# Side-chain substitutions in a nanobody against a bacterial response regulator

The surface covered by the binder lay on a bacterial response regulator, where a helix near the start of the chain met a loop and helix further along it. It combined nonpolar side chains and accessible backbone with several charged residues. The binder was a nanobody of 122 residues, which in the starting model reached this surface mainly through its third complementarity-determining region, CDR3.

Target sequence: MNSINLLIVDDEKRFLSTAKRLLDKRGMDTTICSNGPDALKILEECSIDVVLLDIKMPGGIDGMELLRRIRQERPDIEVILLTGHVSVESAVEGLKLGAFDYLLKPLTISEIQAKVEEAFARKQTKKEVARREEVDEGTDRPLTAGTRSTG

Starting nanobody sequence: QVQLQESGGGLVQAGGSLRLSCAAAGRTFSIKAMGWFRQAPGKEREFVGTMDRKTGNTYYADSVKGRFIISRDNAKNTVYLQMNSLKPEDTAVYYCAASELGYYDEEFYIYWGQGTQVTVSS

Computed backbone of the complex, before any changes:
């Protein structure tokens, strides 16, 4: 079964444990961690499709720096920012750095799930478009060239 | 370590109004959201609305939006639910609930009042 591999990075451990339970019941394969260094290690060792990232984390690498690192090193991974009202400006900056979107607290697990599914669909669409473009450029089709006309 | 006490329930005719109160006591500084849930006979408990304690921003279930208003009195550690244009389908036990987190799902609310009955007659 092809569950979405979700990583949640947030310093609030009570949120992490409850969110993992609720999202896994909804068909996700959820990994959780409470800091940036652990998140980077998980991204190197595990297959992750989407990251849900709290902008404000104490210590070490903050959420914006983690976003920057992910976008540089693993641009195939979509990042969703999670923010409170006082951090909305940082979330907007995160969109400019390539985050997929942001979610404003308070919200529901269903809203998180919907955004994760949306990000995953975008990831799969980018992957399919890239595959089709690669085939068109590398394929010799002299007689019945049935190339995709839409991007 | 937080206790919640609802009051203000009762019987009201359709189209009427009622205001519920929820007083919080104990270590209330840890609360990030206070809100309301309700359970009609034979149904699952459902979210009604909540208020972020820091900002005062509110969020409501679609079924009550525009009719119900959450407000607060910080000096009394009290949150109110003003219910206007009441309908028979609003009949339920109303629960005050509080969370130390900023999420609406029932699973994130760890402090609960005993509930207060609201009955809307046709």
């Amino acid at each position: 079964m092809n569950s979405i591999n979700l990583l949640i990075v947030d310093d609030e451990k009570r949120f992490l444990s409850t969110a993992k339970r609720l999202l896994d019941k909804r068909g996700m394969d959820t990994t959780i961690c409470s800091n940036g260094p652990d998140a980077l290690k998980i991204l190197e060792e595990c297959s992750i499709d989407v990251v849900l990232l709290d902008i404000k984390m104490p210590g070490g690498i903050d959420g914006m720096e983690l976003l920057r690192r992910i976008r540089q090193e693993r641009p195939d991974i979509e990042v969703i920012l999670l923010t409170g009202h006082v951090s909305v400006e940082s979330a907007v900056e995160g969109l400019k750095l390539g985050a997929f979107d942001y979610l404003l607290k308070p919200l529901t697990i269903s809203e998180i799930q919907a955004k994760v599914e949306e990000a995953f669909a975008r990831k799969q669409t980018k992957k399919e478009v890239a595959r089709r473009e690669e085939v068109d450029e590398g394929t010799d089709r002299p007689l019945t060239a049935g190339t995709r006309s839409t991007g | 370590q937080v206790q919640l006490q609802e009051s203000g329930g009762g019987l009201v005719q359709a189209g009427g109004s009622l205001r519920l109160s929820c007083a919080a006591a104990g270590r209330t500084f840890s609360i990030k959201a206070m809100g309301w849930f309700r359970q009609a006979p034979g149904k699952e408990r459902e979210f009604v609305g909540t208020m972020d304690r820091k900002t005062g921003n509110t969020y409501y279930a679609d079924s009550v939006k525009g009719r119900f208003i959450i407000s607060r009195d910080n000096a009394k550690n009290t949150v109110y639910l003003q219910m206007n244009s009441l309908k028979p389908e609003d009949t339920a036990v109303y629960y005050c609930a509080a969370s130390e987190l900023g999420y609406y799902d029932e699973e994130f609310y760890i402090y609960w009042g005993q509930g207060t009955q609201v009955t809307v007659s046709s």

Residues were numbered sequentially along each chain, without an antibody numbering scheme. All structures and outcomes described here were computed, and none was measured in the laboratory. Each candidate carried one or two substitutions in the nanobody and was compared with the running best, initially the starting design.

## The middle of CDR3

The first candidate changed tyrosine 104 to methionine. The tyrosine had rested against Pro106, Leu107 and Thr108 of the target, with a hydrogen bond to the backbone of Pro106 and a main-chain hydrogen bond to Leu107. The candidate came out ahead in the prediction and became the running best. Met104 kept the same neighbours and the main-chain bond, but gave up the bond to Pro106. That bond was evidently dispensable, and a flexible, unbranched side chain may have followed the target loop more comfortably than a rigid ring.

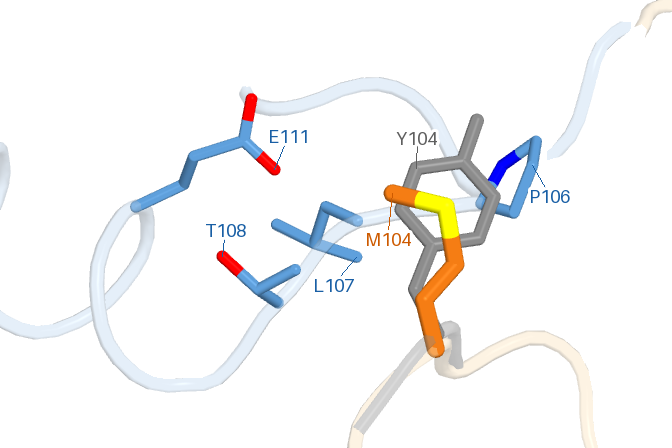
Tyrosine 104 to methionine beside target Pro106, Leu107 and Thr108, with the old side chain in gray, the new one in orange and target residues in blue. The close-ups each come from a single predicted structure, whose polar contacts are dashed; the text goes by what most predictions agree on, which may be fewer bonds.

The adjacent substitution was tyrosine 103 to valine. This tyrosine had lain among Phe15, Leu82, Lys105 and Leu107 of the target, bridging the early helix and the later loop. The predicted effect was strongly negative, and the candidate was discarded. No reliable binding arrangement emerged, so contacts could not be assigned to the valine. Although nonpolar, it was probably too short to fill the space occupied by the aromatic ring.

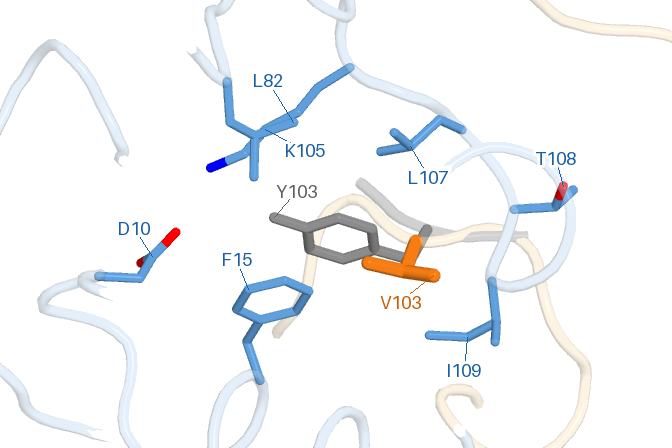
Tyrosine 103 to valine, with target residues including Phe15, Leu82, Lys105 and Leu107.

## Around the target's proline

Two substitutions were then made together, aspartate 52 to glutamate in CDR2 and glycine 102 to aspartate in CDR3. Asp52 had only grazed the target's Pro106, while Gly102 had made marginal contact with Lys105, Pro106 and Leu107. The pair was predicted to be beneficial and was carried forward. Asp102 settled against Lys105 and Pro106, and the longer Glu52 lightly brushed both of these and His85. An acidic group near a lysine could have been favorable, although no salt bridge was seen. Neither substitution was tested alone, so the gain could not be apportioned.

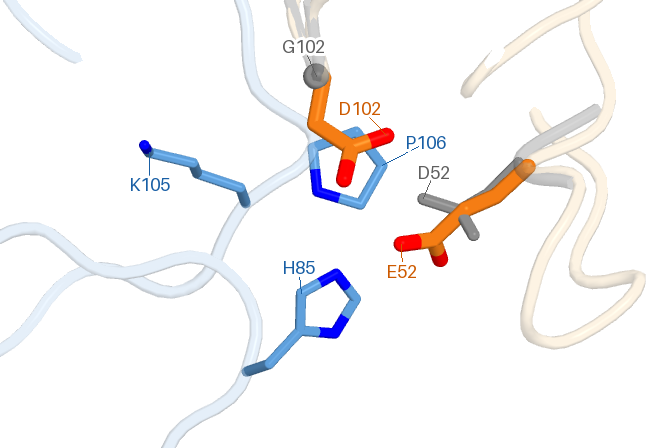
Glycine 102 to aspartate and aspartate 52 to glutamate, with target His85, Lys105 and Pro106.

In CDR1, the next candidate changed alanine 33 to leucine, at a position that had made no consistent contact with the target. It ranked higher and replaced the running best. Leu33 reached the target's Pro106, and the nanobody's Asp102 gained a main-chain hydrogen bond to Leu107 of the target. The larger aliphatic side chain probably closed a gap beside the nonpolar proline ring, and may also have helped to seat CDR3.

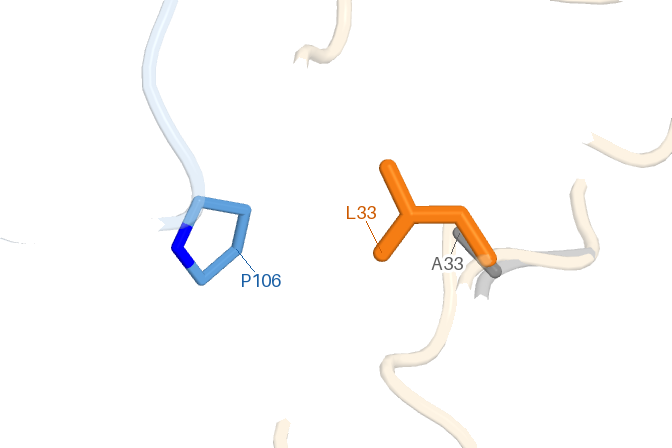
Alanine 33 to leucine, with Pro106 of the target.

## The helical face and its border

Phenylalanine 108 to tyrosine added a hydroxyl to a CDR3 ring that had contacted the target's Phe15, Thr18, Leu22 and Ile109. This was predicted to be neutral and was not retained. Tyr108 formed hydrogen bonds to the backbone of Phe15 and Ala19 and stayed against Phe15 and Thr18, but no longer lay against Leu22 or Ile109. The polar interactions gained seem to have roughly offset the nonpolar contact lost.

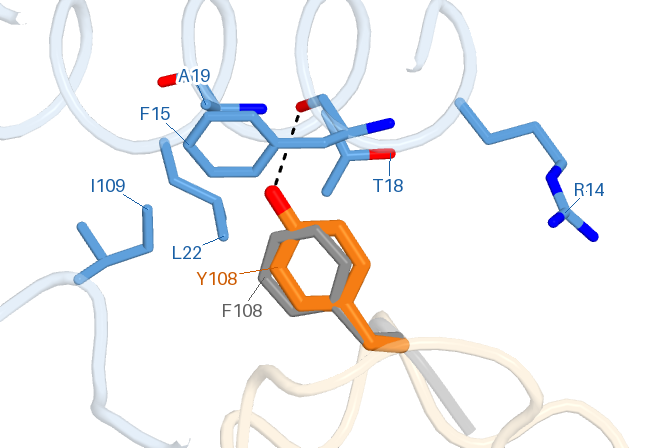
Phenylalanine 108 to tyrosine, with target Phe15, Thr18, Ala19, Leu22 and Ile109.

Another candidate combined leucine 101 to aspartate with tyrosine 103 to histidine. Leu101 had leaned on Glu12, Arg14 and Phe15 of the target, and Tyr103 had occupied its site between Phe15, Leu82, Lys105 and Leu107. The candidate fell far behind in the prediction and was dropped. Its position on the target could not be modelled with confidence. Both substitutions made the cover over Phe15 more polar, and the aspartate might also have been repelled by Glu12, but their separate effects remained unknown.

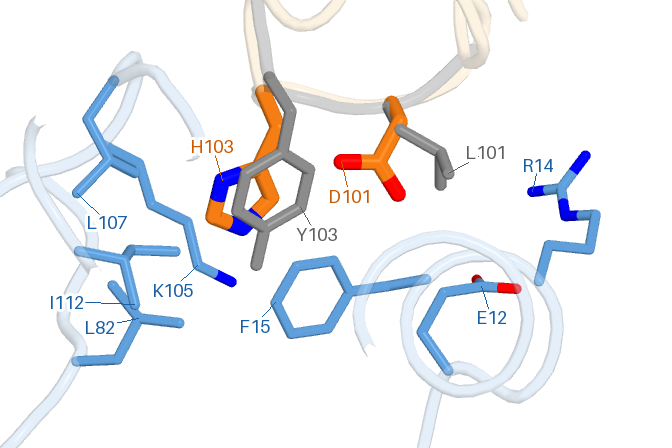
Leucine 101 to aspartate and tyrosine 103 to histidine, laid onto the earlier design's pose, with target Glu12, Arg14, Phe15, Leu82, Lys105 and Leu107.

## The rim of the interface

Leucine 33 to phenylalanine enlarged the CDR1 side chain that touched the target's Pro106. The resulting nanobody was expected to be a weaker binder, so leucine stayed. Phe33 still met the proline, but the nanobody's Glu52 and Asp102 both lost their contact with it. The broad ring appeared to crowd its neighbours, suggesting that the room around Pro106 was limited.

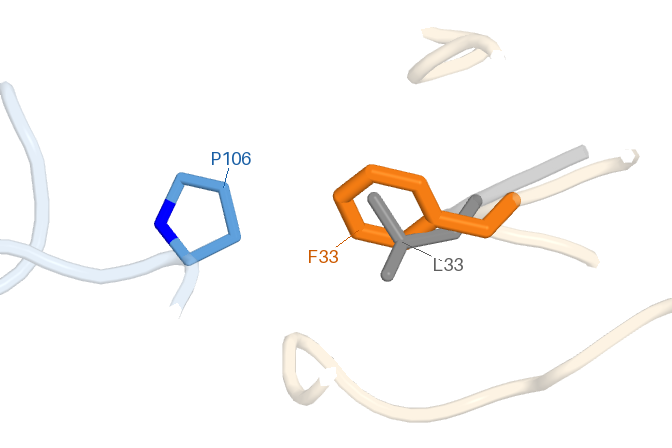
Leucine 33 to phenylalanine, with Pro106 of the target.

Threonine 55 to arginine in CDR2 was paired with glutamate 107 to aspartate in CDR3. In the running best, Thr55 had scarcely reached the target's His85, and Glu107 had rested on Leu22. The candidate ranked about level and was set aside. Arg55 lay against His85 and hydrogen-bonded to it, while Asp107 kept the Leu22 contact and formed a salt bridge with Arg21. Such peripheral polar interactions may have done little more than replace those made with water, although opposing effects of the two substitutions could not be excluded.

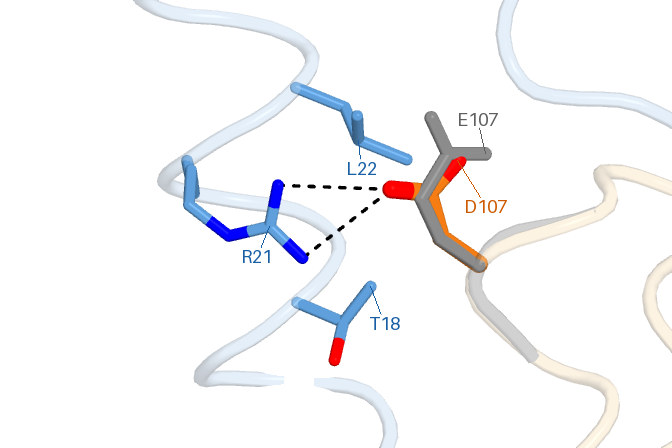
Glutamate 107 to aspartate, with target Thr18, Arg21 and Leu22.

Leucine 33 to isoleucine kept the size of the side chain against the target's Pro106 while moving its branch point. The prediction was essentially unchanged, and leucine was again kept. Ile33 made only glancing contact with the proline, while the nanobody's Thr55 came to rest against His85 of the target. Taken with the alanine and phenylalanine results, this suggested a preference for a medium-sized aliphatic residue, with some latitude in shape.

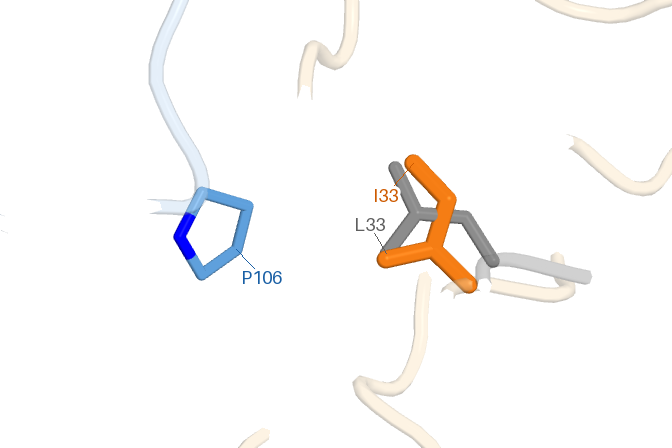
Leucine 33 to isoleucine, with Pro106 of the target.

Glutamate 100 to glutamine removed the charge from a CDR3 residue that had formed a salt bridge with the target's Arg14. The predicted effect was negligible, and the running best stood. Gln100 still engaged Arg14, now through a hydrogen bond. A neutral polar partner therefore seemed to serve this arginine about as well as a charged one.

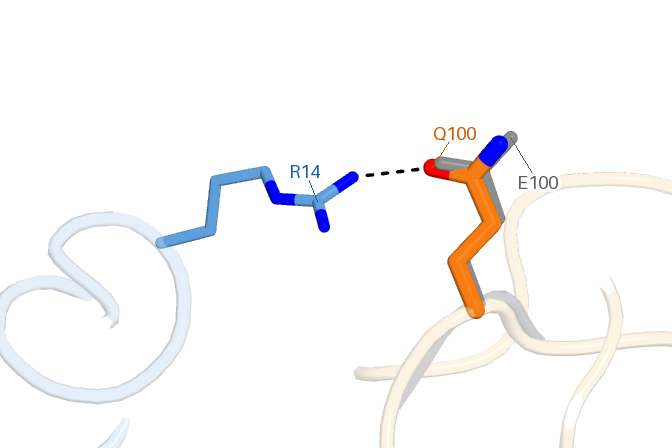
Glutamate 100 to glutamine, with Arg14 of the target.

A further candidate changed lysine 54 to tryptophan in CDR2, where the lysine had had no stable partner on the target. It came out neither ahead nor behind and was not adopted. The tryptophan likewise found no lasting contact, although the nanobody's Thr55 gained one with the target's His85. A large hydrophobic group presumably offered little where it did not meet the opposing surface.

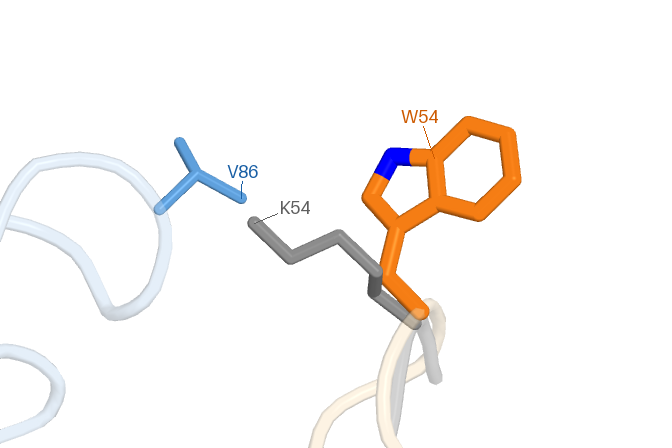
Lysine 54 to tryptophan, with Val86 of the target.

## CDR3 along the target loop and helix

Methionine 104 to tryptophan was introduced together with aspartate 105 to glutamate. Met104 had run along the target's Pro106, Leu107 and Thr108, bonding to Leu107 through the main chain. Asp105 had contacted Thr108 and Ile109 and hydrogen-bonded to the backbone of Ile109. The combination was predicted to be strongly deleterious and was rejected. Trp104 preserved the contacts of methionine, and Glu105 kept those with Ile109 while losing Thr108. This modest change hardly explained so large an effect. Extra bulk or length might have strained a close fit, but neither substitution could be singled out.

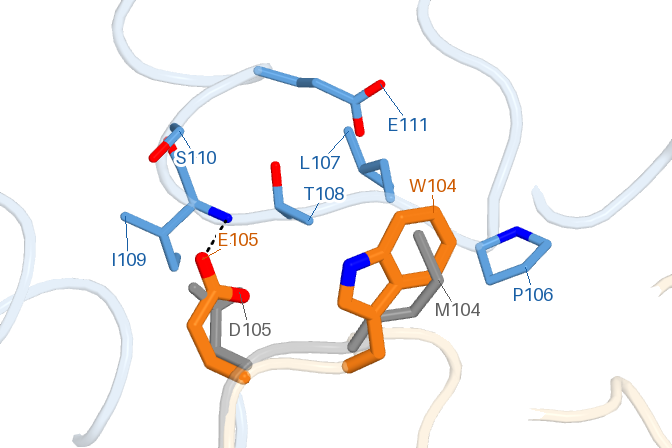
Methionine 104 to tryptophan and aspartate 105 to glutamate, with target Pro106, Leu107, Thr108 and Ile109.

The next candidate carried tyrosine 103 to phenylalanine and phenylalanine 108 to arginine. The original rings had shared the target's Phe15, with Tyr103 also touching Leu82, Lys105 and Leu107, and Phe108 also touching Thr18, Leu22 and Ile109. It was expected to be a much weaker binder and went no further.

In the model, Phe103 had left its site to lie against the target's Phe15, Thr18 and Ala19. Arg108 retained only Thr18 and sat near the like charge of Arg21. The nanobody's Leu101 moved from Glu12 and Phe15 to Thr18, and its Glu52 lost the target's Pro106. The target's Glu12 gained a salt bridge with the nanobody's Lys32 but also had the acidic Asp102 close by. The binder thus appeared to have slipped across the surface, an effect that could not be assigned to either substitution alone.

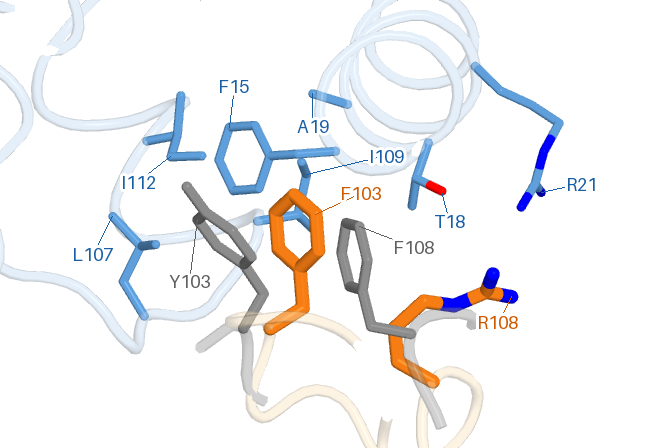
Tyrosine 103 to phenylalanine and phenylalanine 108 to arginine, with target Phe15, Thr18, Ala19, Arg21, Leu107 and Ile109.

## CDR2 beside the proline

Glutamate 52 to threonine shortened a side chain that, in the running best, hydrogen-bonded to the target's His85 and touched Pro106. The substitution was predicted to be neutral, and glutamate remained. Thr52 held the proline contact without the hydrogen bond, which suggested that neither that bond nor the negative charge contributed much.

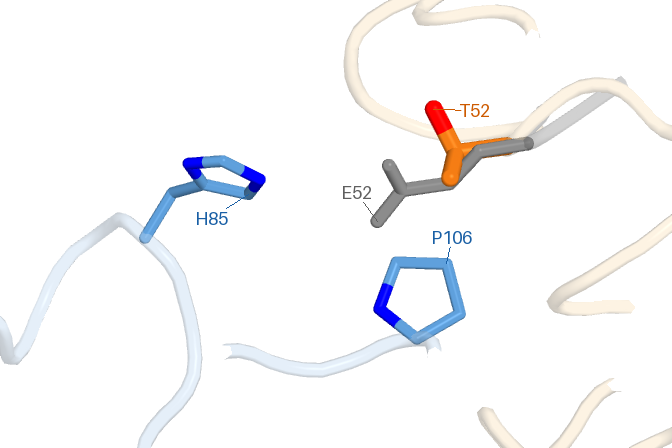
Glutamate 52 to threonine, with target His85 and Pro106.

Tyrosine 59 to isoleucine replaced a CDR2 ring that also lay against the target's Pro106. This candidate ranked no higher or lower to any clear degree, and was not carried forward. Ile59 maintained the contact, so an aliphatic surface apparently sufficed on this side of the proline.

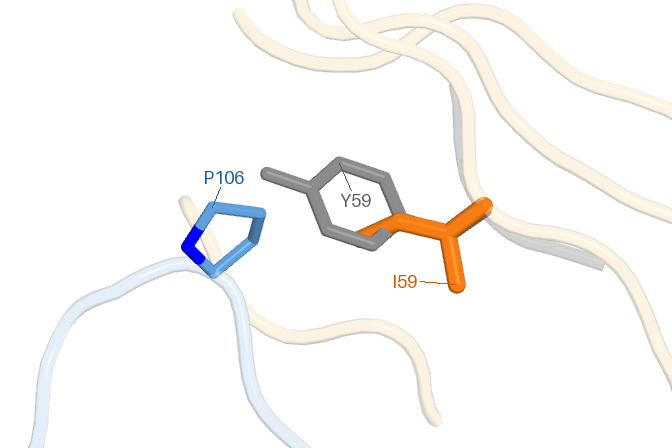
Tyrosine 59 to isoleucine, with Pro106 of the target.

## The resulting interface

The best design overall carried tyrosine 104 to methionine, aspartate 52 to glutamate, glycine 102 to aspartate and alanine 33 to leucine. It ranked far higher than the starting nanobody in the prediction, and its interface was modelled with confidence.

Final nanobody sequence: QVQLQESGGGLVQAGGSLRLSCAAAGRTFSIKLMGWFRQAPGKEREFVGTMERKTGNTYYADSVKGRFIISRDNAKNTVYLQMNSLKPEDTAVYYCAASELDYMDEEFYIYWGQGTQVTVSS

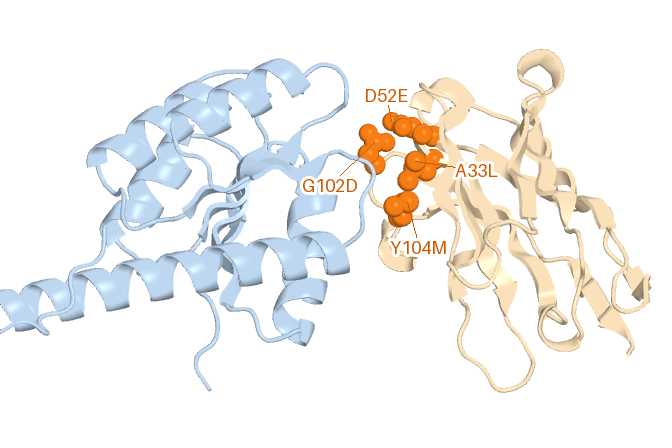
The whole final complex, with the target in pale blue, the nanobody in pale orange and the side chains that differed from the start as orange spheres.

The predictions favored a CDR3 that covered the target's Phe15 with large, mostly nonpolar side chains: leucine at 101, tyrosine at 103, and phenylalanine or tyrosine at 108. Tyr103 had the clearest support, since valine alone was strongly deleterious in the prediction. Along the target's Pro106 to Ile109, they favored methionine at 104 between aspartates at 102 and 105, with hydrogen bonds to the target backbone, although neither aspartate was tested in isolation. Around Pro106, leucine or isoleucine suited nanobody position 33, while 52 and 59 tolerated the alternatives tried.

Additional polar contacts at the rim and bulk at position 54 brought no predicted gain, and the charge at 100 appeared optional. The predictions argued against a small residue at 103 and an aromatic ring at 33. On the evidence of paired substitutions only, they also argued against placing charges at 101 or 108 while altering Tyr103, and against enlarging 104 and 105 together.